Editing a helical minibinder against an OmpH family protein

The starting design was a 67-residue minibinder with two helices, the first lying along a helical surface of the target, an OmpH family outer membrane protein from the Bacteroidota/Chlorobiota group. All structures and binding effects described here were computed, not measured.

Target sequence: MIKKIHLMVLVLLITAGSAYSQQHKVGYINPQAVLEALPEREVIERRISQLIQEKEQEYEVEIREFQEELVAFREASERMSQENRTREENRLRQKDQNLTQRLNVLQREIQQRQNELMQPLMIEIEEAIASVAKEQGLDYVLNQETGNAQPIIVFSSAMAKSNLDITQKVINKLTQ

Starting binder: SKIFELEAEIFKLRTKIKRLKVELHTVPDDDDDEIEEIAEELEAALAELKEARYELREEKAKRAASQ

Computed backbone of the complex, before any changes:
Amino acid sequence: MIKKIHLMVLVLLITAGSAYSQQHKVGYINPQAVLEALPEREVIERRISQLIQEKEQEYEVEIREFQEELVAFREASERMSQENRTREENRLRQKDQNLTQRLNVLQREIQQRQNELMQPLMIEIEEAIASVAKEQGLDYVLNQETGNAQPIIVFSSAMAKSNLDITQKVINKLTQ
Amino acid sequence: SKIFELEAEIFKLRTKIKRLKVELHTVPDDDDDEIEEIAEELEAALAELKEARYELREEKAKRAASQ
Repeated sequence: MIKKIHLMVLVLLITAGSAYSQQHKVGYINPQAVLEALPEREVIERRISQLIQEKEQEYEVEIREFQEELVAFREASERMSQENRTREENRLRQKDQNLTQRLNVLQREIQQRQNELMQPLMIEIEEAIASVAKEQGLDYVLNQETGNAQPIIVFSSAMAKSNLDITQKVINKLTQ
Repeated sequence: SKIFELEAEIFKLRTKIKRLKVELHTVPDDDDDEIEEIAEELEAALAELKEARYELREEKAKRAASQ
């Protein structure tokens, strides 16, 4: 009786383990290819180009104003007292330093705006990936490549490419 | 993205070069040390710009090939 109970418990444990042992399905995607296929990318690129042009014009005005002050100082410096010359030199040096820092600020603003414009699109892509992954019963979706187009996935079978690569399905979902 | 980083870097280099050219024209002709310092910085910025433009072209070519 006890031996039959232990055998029945062992069989139940083996059967239960087999019923819960499922393979996880892993899909993969090329997010760069998705991004390149979306018309929103062209719109974002045009807005970034306009922003860069605006920032270039902004800084050019500041450079031109500083150049005018430098020329005026050079023309007047021989007629200035030593005290006034030193004061004006210090003021112009400070303005020069501020223009250098201004350039770094403008570069950072461009990078921040690039990220801000791209973020809603990246969220939309992530949501589409999640939606397609649910429809396909995938547990994970891996990036196929690094940002430099270097493969992360070295090999996939033809069946895996056909069934587990969701790149085109995500593109289709986002463009309909 | 790498393209965005390069675009912002090229902006910075182009505007830095413009400013260095202004400074070079404003420095007194007899201040050899300041002229040399600005010229060296300008030469370095021009070399960096050339490299960044090359990298941007390469990155755009990779993007086109991935389609």

On the binder's first helix, Phe4 rested against target Ile48, Gln114 and Met118, while Phe11 sat among target side chains including Ile52, Leu103, Leu106 and Ile110. Binder Arg14 and Arg19 formed salt bridges with target Glu56 and Asp96, respectively. From the second helix, binder Arg63 reached target Glu36 and Glu45. Each variant was made from the best design so far, the baseline, and compared with it.

The first variant changed glutamate 7 to asparagine, phenylalanine 11 to leucine and arginine 19 to glutamine. It was a far poorer predicted binder, with no reliable placement on the target. Losing both the ring at 11 and the charge facing target Asp96 could explain that, but the edits were not separated.

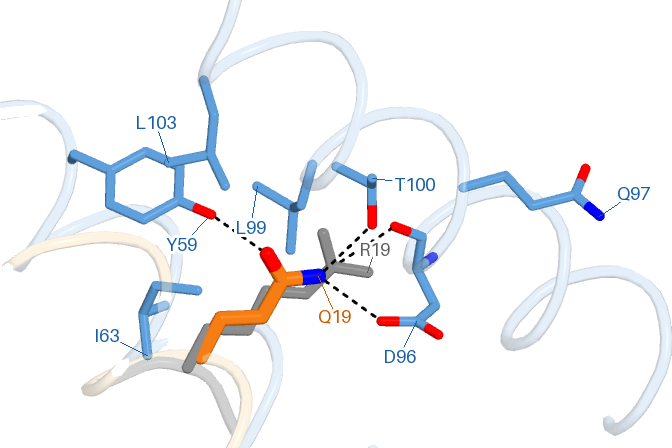
Arginine 19 (gray) to glutamine (orange), with target residues including Asp96, Leu99 and Thr100 in blue. Throughout, dashed lines are the polar contacts of just the one model drawn; the discussion ignores those that don't recur across predictions.

Changing phenylalanine 11 to isoleucine, lysine 18 to threonine and glutamine 67 to asparagine gave a predicted loss. The complex was too uncertain to read new contacts from. Binder Phe11 had been much the most engaged of these residues, making its replacement the main suspect.

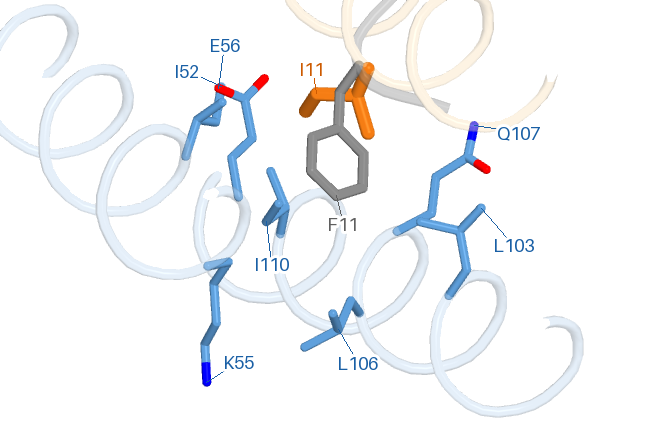
Phenylalanine 11 to isoleucine, among target Ile52, Leu103, Leu106 and Ile110.

Glutamate 7 to methionine made the design more likely to bind, by the model. The glutamate had hydrogen-bonded to target Gln114, whereas methionine lay against target Ile48, Ser49 and Ile52. A flexible nonpolar chain probably suited those isoleucines better than a carboxylate did. Met7 joined the baseline.

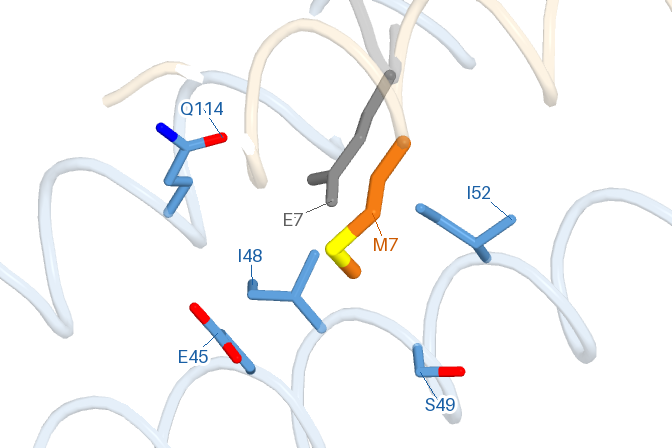
Glutamate 7 to methionine, with target Ile48, Ser49, Ile52 and Gln114.

Alanine 8 to lysine produced a predicted gain and was kept. In the baseline, the alanine had no consistent partner. Lysine laid its hydrocarbon stem on target Ile110 and hydrogen-bonded to target Gln111 and Gln114, apparently making use of both the greasy and polar parts of this site.

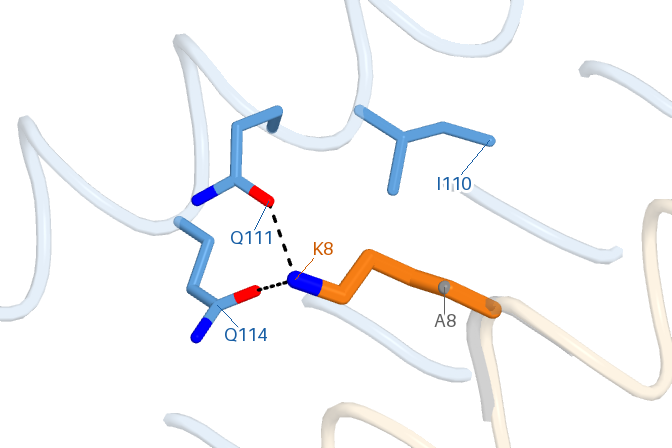
Alanine 8 to lysine, beside target Ile110, Gln111 and Gln114.

With threonine 15 to methionine and arginine 63 to glutamine, the variant was much less likely to bind, by the model. Methionine retained the threonine's contacts with target Tyr59 and Leu103, but glutamine let go of the target, giving up the salt bridges to its Glu36 and Glu45. That missing charge seemed the likelier cause.

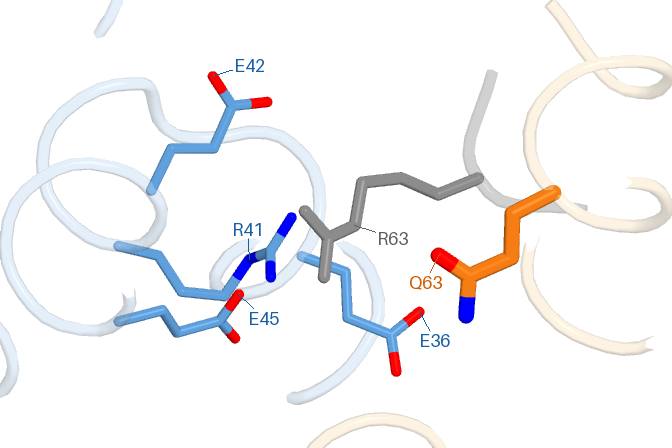
Arginine 63 to glutamine, with target Glu36, Arg41 and Glu45.

Phenylalanine 4 to methionine, paired with leucine 42 to isoleucine, yielded a better predicted binder, and both edits were carried forward. Binder Met4 still touched target Ile44, Glu45 and Gln114, though no longer Ile48 or Met118. Binder position 42 had no lasting target contact before or after. The contacts did not clearly explain the gain, and neither edit could be credited alone.

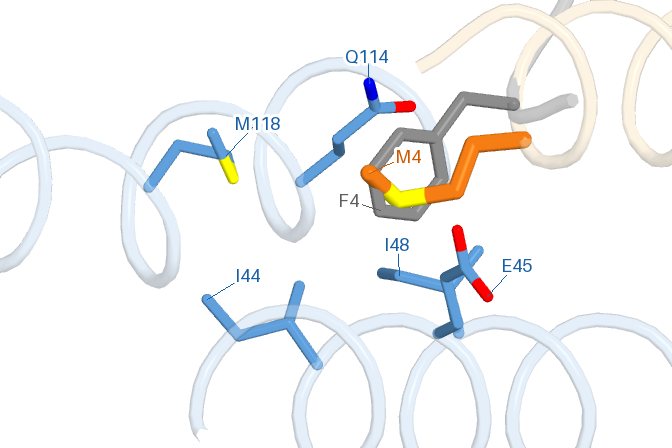
Phenylalanine 4 to methionine, with target Ile44, Glu45, Ile48, Gln114 and Met118.

Lysine 12 to proline plus threonine 26 to alanine brought a large predicted loss. Proline kept the contact with target Gln107, and alanine settled against target Leu70, which threonine had only grazed. The backbone offered a better explanation: proline lacks the amide hydrogen a helix needs, and may have strained the main binding helix.

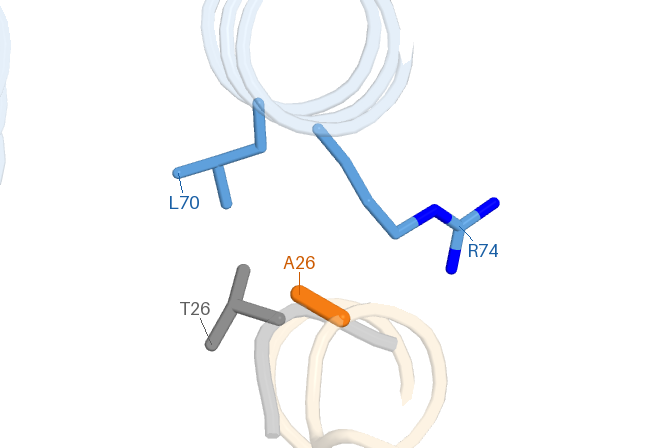
Threonine 26 to alanine near target Leu70 and Arg74, with the old binder superimposed on the new pose.

Another variant combined lysine 12 to proline with alanine 39 to serine, and was a much poorer predicted binder. Proline again touched target Gln107, while binder position 39 stayed out of the interface. Serine favors helices less than alanine does, so both binder helices may have suffered.

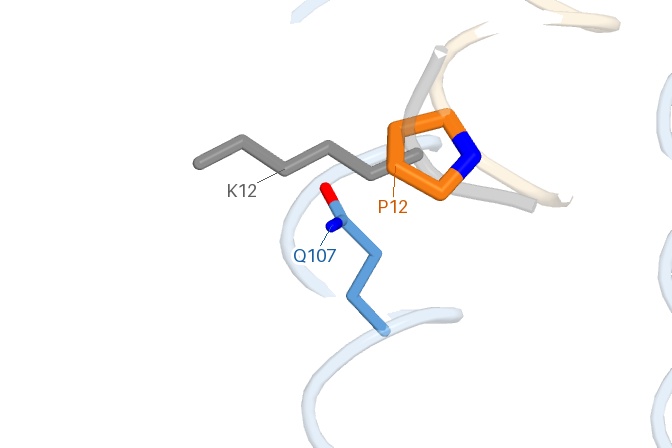
Lysine 12 to proline, beside target Gln107.

Together, phenylalanine 11 to valine, lysine 12 to glutamine and valine 22 to phenylalanine made binding far less likely, by the model. No dependable pose emerged. Valine may have underfilled the site around target Ile52 and Ile110, and a ring at 22 may have crowded target Ile63 and Phe66.

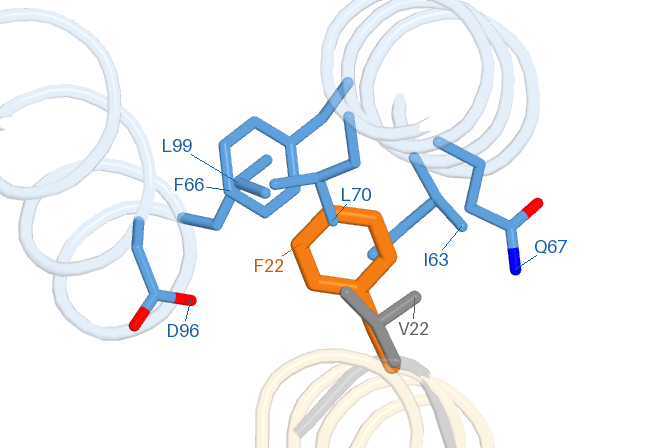
Valine 22 to phenylalanine near target Ile63, Phe66 and Gln67, with the variant superimposed on the earlier design's pose.

Lysine 12 to proline on its own was a predicted loss. Contact with target Gln107 survived, which again pointed to the backbone. The loss was smaller than in either proline pairing, suggesting that the edits at 26 and 39 had added costs of their own.

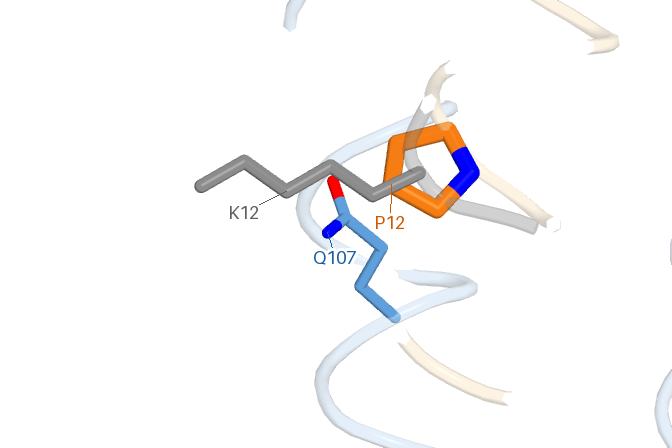
Lysine 12 to proline, shown with target Gln107.

Methionine 4 to leucine, phenylalanine 11 to leucine and lysine 12 to arginine made a poorer predicted binder. Binder Leu4 traded target Ile44 for Ile48, and binder Arg12 only brushed target Gln107. The biggest change was at binder Leu11, which kept target Ile52 and Glu56 but lost Lys55, Leu106, Gln107 and Ile110. Leucine seemed too small to span the ring's site.

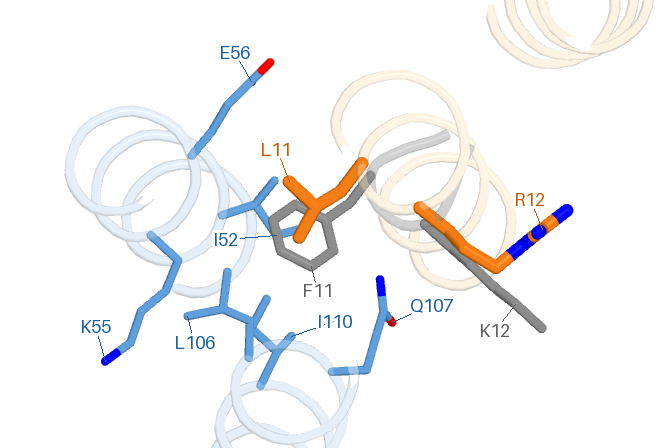
Phenylalanine 11 to leucine and lysine 12 to arginine, with target Ile52, Glu56, Leu106, Gln107 and Ile110.

Lysine 8 to glutamine left the design less likely to bind, by the model. Glutamine made the same contacts with target Ile110, Gln111 and Gln114, so these did not explain the result. Lysine's charge or longer reach may have mattered.

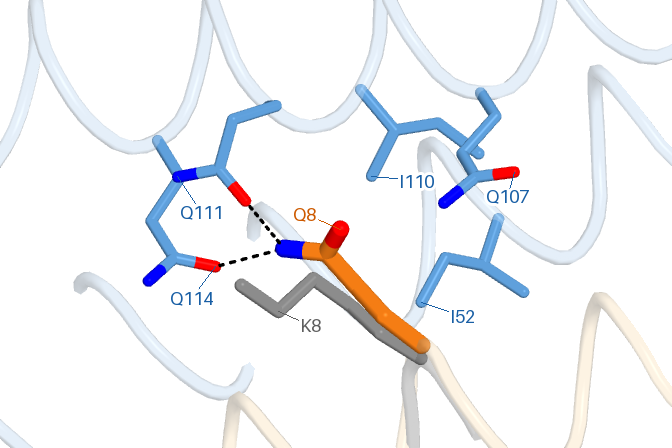
Lysine 8 to glutamine, with target Ile110, Gln111 and Gln114.

After arginine 14 to lysine, predicted binding was essentially unchanged. Both side chains leaned on target Glu56 and formed a salt bridge with it, suggesting that either positive group would serve. The baseline kept its arginine.

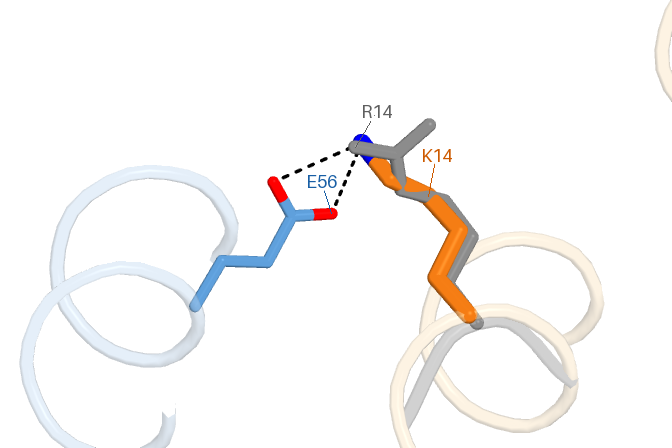
Arginine 14 to lysine, opposite target Glu56.

Threonine 15 to methionine, glutamate 23 to leucine and aspartate 32 to glycine delivered a predicted gain, and all three entered the baseline. Binder Met15 touched target Glu56 as well as Tyr59 and Leu103. Binder Leu23 met target Phe66 and Asp96, where the glutamate had held no stable contact, and binder position 32 remained off the interface. Added nonpolar packing and one fewer acid near target Asp96 were plausible reasons, though no edit was isolated. Met15's presence here also strengthened the case that the edit at 63 had caused their earlier joint loss.

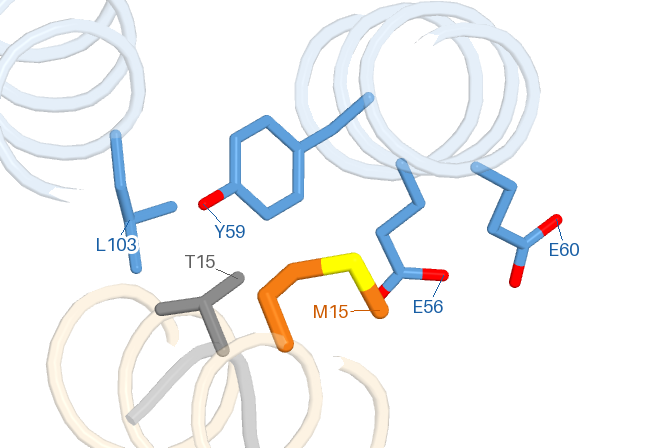
Threonine 15 to methionine, with target Glu56, Tyr59, Glu60 and Leu103.

Methionine 4 to isoleucine was about as likely to bind as the baseline, by the model, and was not adopted. Isoleucine kept target Glu45, Ile48 and Gln114 while losing Ile44. This site appeared to tolerate more than one nonpolar shape.

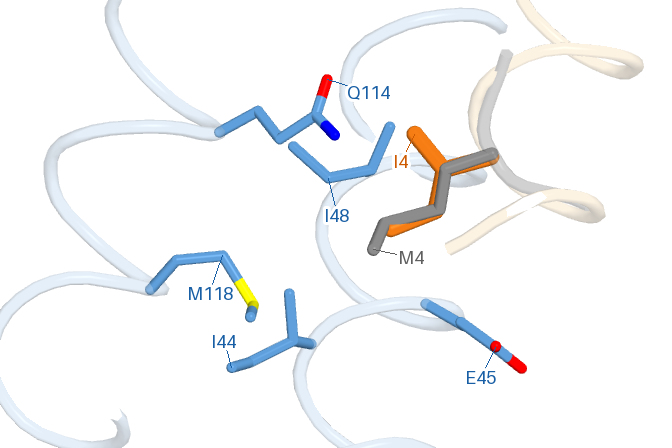
Methionine 4 to isoleucine, with target Ile44, Glu45, Ile48 and Gln114.

Arginine 14 to serine, histidine 25 to alanine and arginine 63 to glutamine resulted in a large predicted loss. The variant could not be placed with confidence. Binder His25 had merely skimmed target Arg74, so removing the positive partners of target Glu56, Glu36 and Glu45 was the more probable cause.

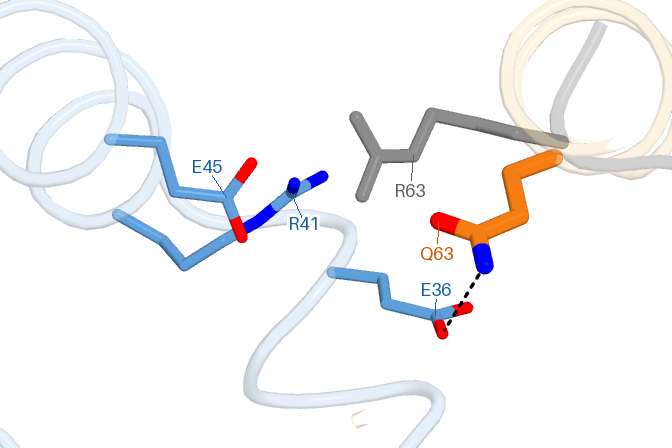
Arginine 63 to glutamine, shown with target Glu36, Arg41 and Glu45.

The best design overall carried Met4, Met7, Lys8, Met15, Leu23, Gly32 and Ile42. It was a far better predicted binder than the start, with a confidently modelled interface.

Final binder: SKIMELMKEIFKLRMKIKRLKVLLHTVPDDDGDEIEEIAEEIEAALAELKEARYELREEKAKRAASQ

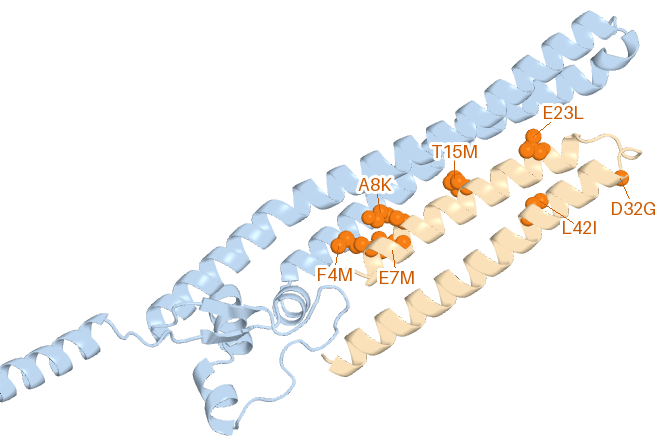
The whole final complex, with the target pale blue, the binder pale orange and side chains that differ from the start as orange spheres.

Against this target, the predictions favored an unbroken helix with a nonpolar face. Its center was binder Phe11, spanning target Ile52, Leu103, Leu106 and Ile110. On one side, methionine or isoleucine at binder position 4 and methionine at 7 faced the target's stretch from Ile44 to Ile52. On the other, binder Met15, Val22 and Leu23 covered target Tyr59, Ile63 and Phe66, though these positions were only edited in combinations.

Around that face, the predictions favored positive side chains on the binder: lysine at 8 for target Gln111 and Gln114, arginine or lysine at 14 for target Glu56 and, on less direct evidence, arginines at 19 and 63 for target Asp96, Glu36 and Glu45. They argued against glutamate at 7 and proline at 12. Every variant that shrank binder Phe11 or neutralized one of those arginines was also a poorer predicted binder, although each carried other edits too.